A binder for this VapC family toxin from Micropruina sp. faced a mixed chemical problem: a largely helical surface on which small and branched hydrophobic side chains lay among acids and arginines. Covering the former sheds water favorably, but burying the latter without partners is costly. All structures and binding effects described here were computed, and none was measured.

Target sequence: MRQSWFVDTSVLLLAAGGEHPDREPSRVFLDTAVSTGQAVHASIEAMQEYLFHRMRVTDRPRALRETRALLAVLHLHEVTAAVFRRSLGVVESTPLRGRGALHAATALEVGFDRIVTLDRDFVQVPGLVAVHPRDATAGQ

Starting antibody Fv: VH: QVQLVQSGAEVKKPGASVKLSCKASGYDFTAYIMNWVRQAPGQGLEWIGRIWPLLGYGSYAQKFQGRATLTADESTSTAYMELSSLRSEDTAVYFCARRERPGGHTFFLYWGQGTLVTVSS VL: DIQMTQSPSSLSASVGDRVTITCRASQSAGNALNWYQQKPGKAPKLLIYAASSLQSGVPSRFSGSGSGTDFTLTISSLQPEDFATYYCQQQYSKDPTFGQGTKVEIK

Numbering runs sequentially along each chain. H: and L: mark the binder's heavy and light chains, and unprefixed residues belong to the target. Each variant was compared with the baseline, the best design up to that point.

H:p.Leu54Gly removed a CDR-H2 side chain that rested on Glu66, Ala69 and Leu70. This variant was predicted to bind more tightly and became the baseline. Glycine only grazed the helix, but the pose shifted and H:Leu55 took over Glu66 and Leu70, so the benefit may have come from reseating the loop.

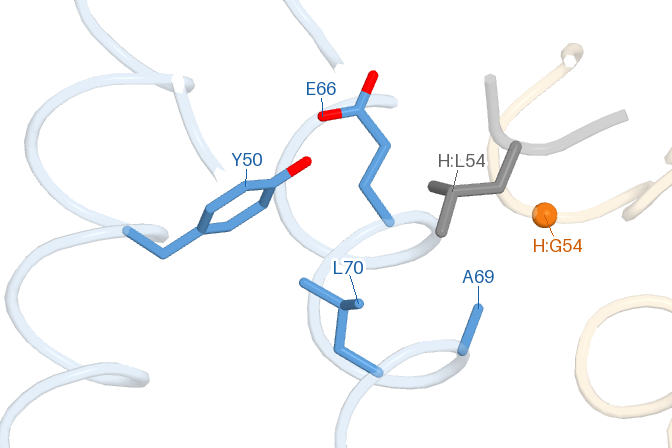
H:p.Leu54Gly near Glu66, Ala69 and Leu70, with the old side chain gray, the new one orange and target residues blue. Dashes in these pictures mark polar contacts in a single prediction; only those that persist from model to model count as bonds in the text.

H:p.Ile33Arg + H:p.Trp52Thr replaced a CDR-H1 isoleucine that brushed Val34 and Ser35 and a CDR-H2 tryptophan lying against Val34 and Val73. Predicted binding was far worse. No reliable pose emerged; shrinking the ring and placing a charge beside the valines could each have hurt.

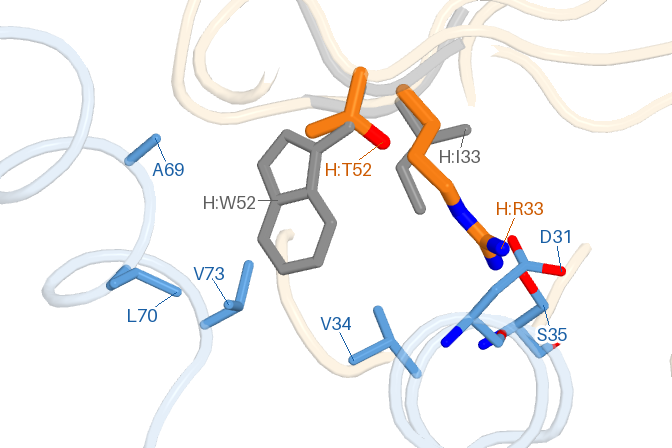
H:p.Ile33Arg + H:p.Trp52Thr laid onto the baseline's pose, near Val34, Ser35 and Val73.

H:p.Arg50Tyr + H:p.Arg101Lys + H:p.Thr106Ser altered three polar residues. H:Arg50 formed a salt bridge with Asp31 and a hydrogen bond to Ser35; in CDR-H3, H:Arg101 skimmed Val73 and H:Thr106 hydrogen-bonded to the Ser35 backbone. The prediction flagged a large affinity loss. The complex could not be modelled confidently, though tyrosine's inability to form the salt bridge was a plausible cause.

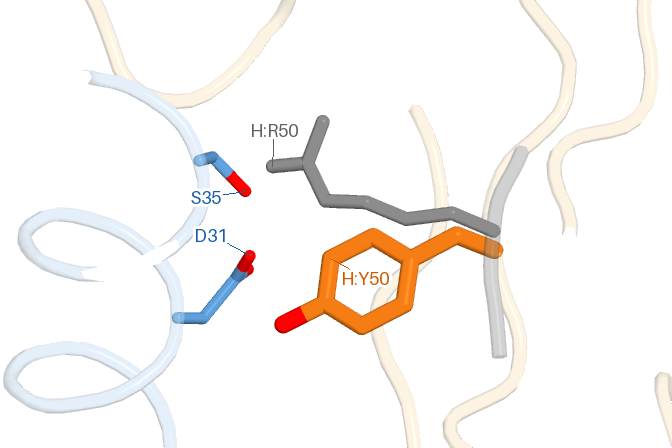
H:p.Arg50Tyr with Asp31 and Ser35.

H:p.Thr30Asn + H:p.Tyr57Trp + L:p.Ser93Glu changed a threonine near Arg65 and Ala69, a tyrosine against Ala15 and Arg27, and a serine just reaching Thr36. The computed result was a wash, and the baseline stayed. The larger ring added Ala16 and Leu30, while the other two positions remained marginal. H:Trp52 gained Leu30 and Asp31 but lost Val73, so gains and losses may have cancelled.

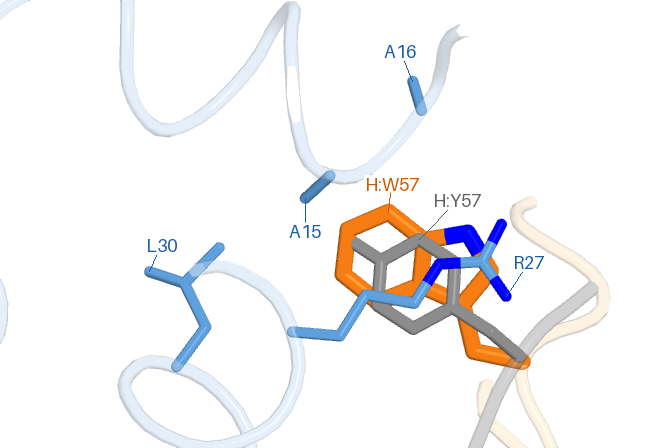
H:p.Tyr57Trp with Ala15, Ala16, Arg27 and Leu30.

H:p.Tyr57Asp + L:p.Tyr92Ala removed the ring on Ala15 and Arg27 along with a CDR-L3 tyrosine that met Arg2 through packing and a backbone hydrogen bond. The expected effect was to weaken binding greatly. No dependable pose was found, perhaps because neither small residue could replace a broad aromatic face.

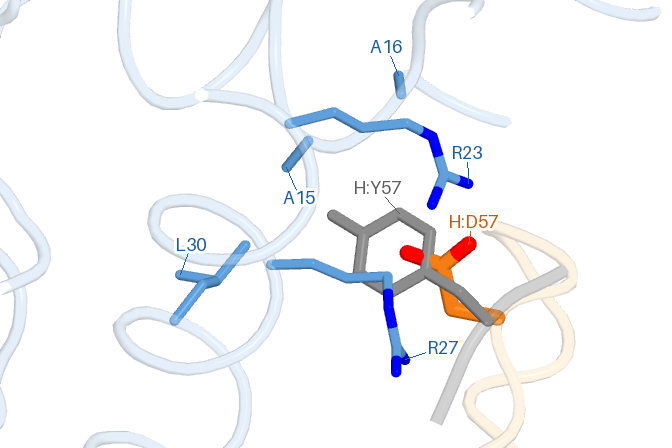
H:p.Tyr57Asp with Ala15, Arg27 and Leu30.

H:p.Trp52Met + H:p.Gly56Asp changed the ring on Val34 and Val73 and a glycine with no lasting contact. Predicted affinity fell sharply. Methionine still reached both valines, and aspartate barely met Arg27 and Arg62. However, H:Tyr57 left Ala15, and H:Thr106 and L:Gln91 lost their hold on Ser35, suggesting that either substitution had unsettled the wider interface.

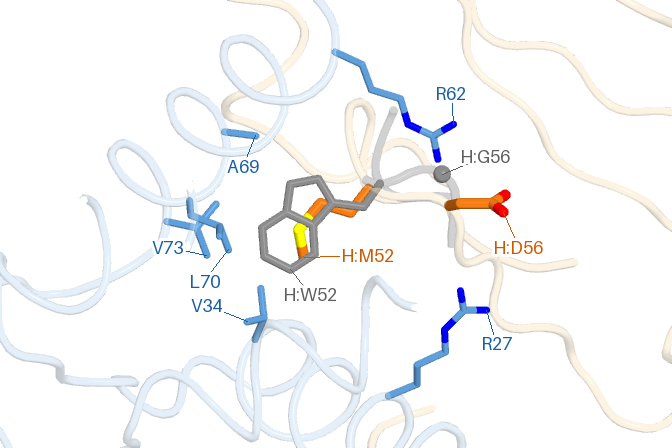
H:p.Trp52Met + H:p.Gly56Asp with Arg27, Val34, Arg62 and Val73.

H:p.Trp52Gly + H:p.Gly54Asp + L:p.Tyr92Ile replaced the same tryptophan, the glycine skirting Arg65, Glu66 and Ala69, and the tyrosine on Arg2. This variant was likely to bind far less tightly. It gave no trustworthy pose, and both the lost rings and an acid near Glu66 were possible reasons.

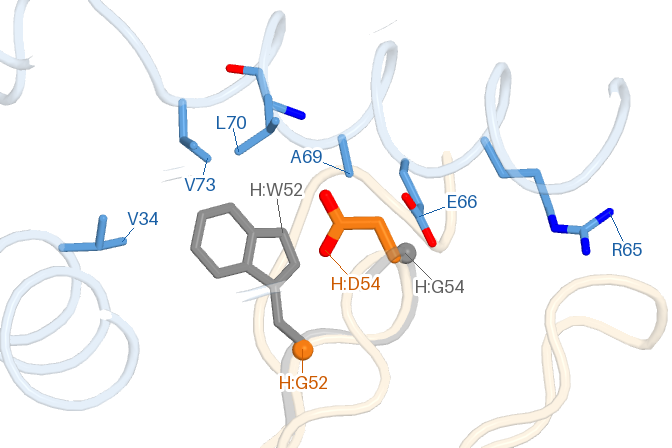
H:p.Trp52Gly + H:p.Gly54Asp laid onto the baseline's pose, near Val34, Glu66 and Val73.

H:p.Thr30Ile + H:p.Gly54Leu + L:p.Gln91Leu changed two residues that lightly touched the helix around Ala69 and a glutamine resting on Ser35. Modelled binding was better, and all three substitutions entered the baseline. H:Ile30 settled on Arg65 and Ala69, H:Leu54 reclaimed Glu66, Ala69 and Leu70, and L:Leu91 made only glancing contact. Hydrophobic coverage of the helix probably helped. Since removing H:Leu54 had also been favorable, its value seemed to depend on its surroundings.

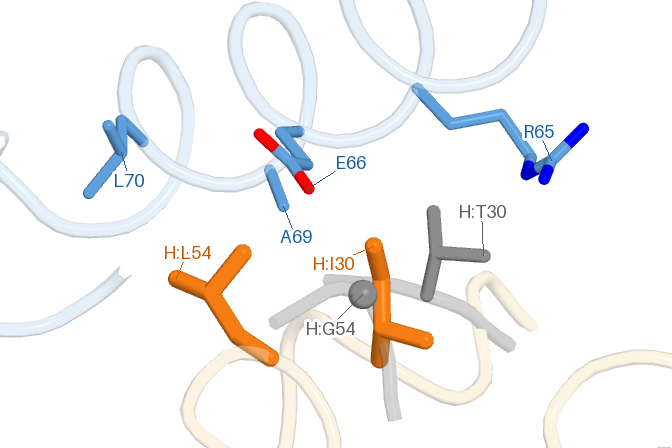
H:p.Thr30Ile + H:p.Gly54Leu with Arg65, Glu66, Ala69 and Leu70.

H:p.Tyr57Arg + H:p.Thr106Ser + L:p.Tyr92Phe altered the tyrosine now spanning Glu24, Arg27, Val28 and Asp31, the threonine skimming Val34 through Gly37, and the tyrosine on Arg2. The model flagged an affinity loss, and the baseline held. H:Arg57 formed salt bridges with Glu24 and Asp31, but L:Phe92 lacked the backbone hydrogen bond, H:Ser106 barely reached Ser35, and H:Leu55 left Leu30. Exposed salt bridges often yield little, and these apparently did not cover the losses.

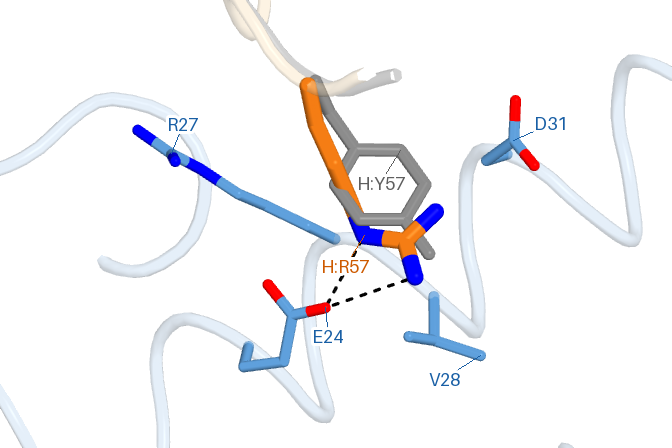
H:p.Tyr57Arg with Glu24, Arg27, Val28 and Asp31.

L:p.Leu91Phe enlarged a residue that brushed Arg2, Ser35 and Thr36. The predicted result was an impairment. Phenylalanine only grazed Ser35, while H:Ile33, H:Arg50 and H:Trp52 lost packing on Val34, Ser35 and Asp31, respectively. The bulky ring may have displaced its heavy-chain neighbors.

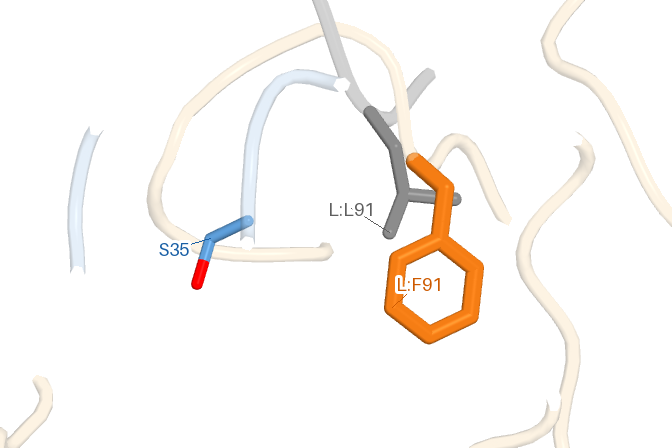
L:p.Leu91Phe with Ser35.

H:p.Trp52Met + H:p.Tyr57Phe + L:p.Gly30Glu changed the tryptophan covering Leu30, Asp31, Val34 and Val73, the tyrosine stretching from Glu24 to Asp31, and a CDR-L1 glycine without steady contact. The computed effect was to weaken binding. Phenylalanine kept the tyrosine's partners and glutamate hydrogen-bonded to the Met1 backbone, but methionine missed Leu30 and Val73, and L:Tyr92 let go of Arg2. Either loss could have mattered.

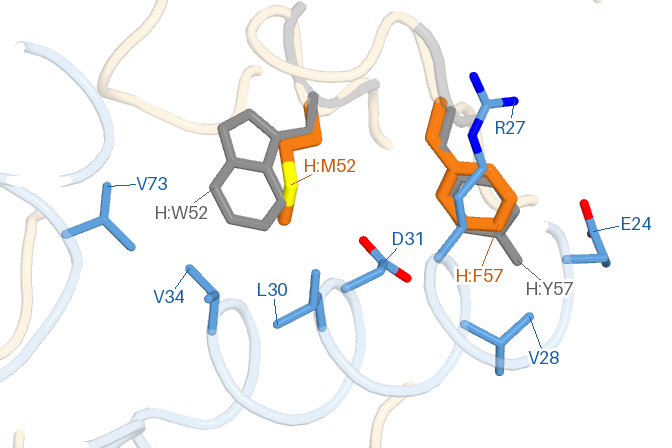
H:p.Trp52Met + H:p.Tyr57Phe with Arg27, Leu30, Asp31, Val34 and Val73.

H:p.Met34Ile + H:p.Thr106Val replaced a methionine with no stable target contact and the threonine skimming Val34 through Gly37. No change in binding was predicted, so neither was kept. H:Ile34 stayed out of the interface, and H:Val106 leaned on Thr36 without evident benefit.

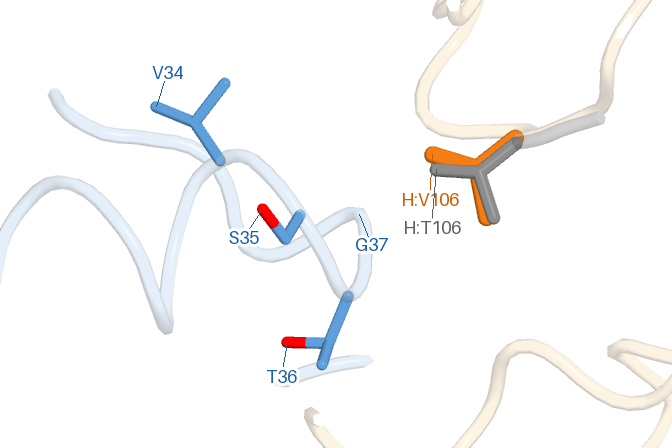
H:p.Thr106Val with Val34, Ser35, Thr36 and Gly37.

H:p.Arg99His + H:p.Thr106Val paired that same threonine substitution with replacement of a CDR-H3 arginine lying against Ser35. This variant was expected to bind more tightly and became the baseline. Histidine kept the packing and added a hydrogen bond to the Ser35 backbone. H:Val106 again met Thr36, H:Ile33 gained Ser35, and H:Arg101 gained Val73. The compact ring perhaps allowed a closer fit.

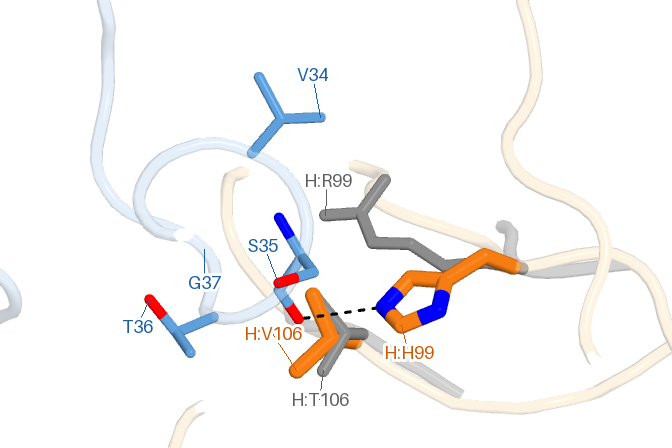
H:p.Arg99His + H:p.Thr106Val with Val34, Ser35, Thr36 and Gly37.

H:p.Val106Thr reversed the substitution that had put valine against Thr36. Predicted binding was about equal, and valine stayed. Threonine returned to light contact with Val34 through Gly37, which pointed to H:His99 as the source of the preceding gain.

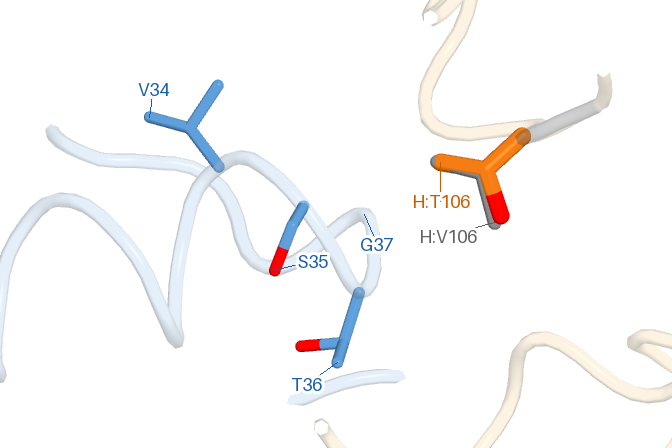
H:p.Val106Thr with Val34, Ser35, Thr36 and Gly37.

The best design overall carried H:p.Thr30Ile + H:p.Arg99His + H:p.Thr106Val + L:p.Gln91Leu. It had a confidently modelled interface and was predicted to bind far better than the starting Fv.

Final sequence: VH: QVQLVQSGAEVKKPGASVKLSCKASGYDFIAYIMNWVRQAPGQGLEWIGRIWPLLGYGSYAQKFQGRATLTADESTSTAYMELSSLRSEDTAVYFCARHERPGGHVFFLYWGQGTLVTVSS VL: DIQMTQSPSSLSASVGDRVTITCRASQSAGNALNWYQQKPGKAPKLLIYAASSLQSGVPSRFSGSGSGTDFTLTISSLQPEDFATYYCQQLYSKDPTFGQGTKVEIK

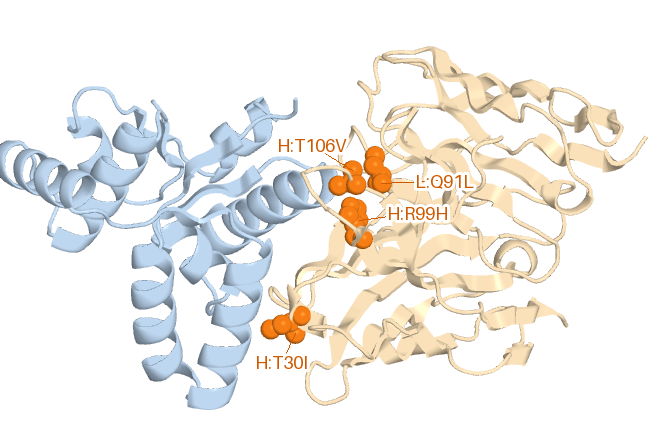
The final complex, with the target pale blue, the binder pale orange and side chains differing from the start as orange spheres.

Overall, the predictions favored hydrophobic coverage with well-placed polar partners. H:Trp52 covered Leu30, Val34 and Val73, while aliphatic H:Ile30 and H:Leu54 lay around Ala69 and H:Leu55 reached Ala15, Arg27 and Leu30. Aromatic residues suited H:57, beside Arg27, and tyrosine suited L:92, beside Arg2. H:Arg50 paired with Asp31, framework H:Glu74 with Arg62 and Arg65, and H:His99 with the Ser35 backbone. Either valine or threonine served at H:106.

The predictions disfavored phenylalanine at L:91, as well as every variant that replaced H:Trp52, H:Arg50 or L:Tyr92 or put a charge at H:57. Only the phenylalanine was tested alone, so the other warnings remained inferences from combined substitutions.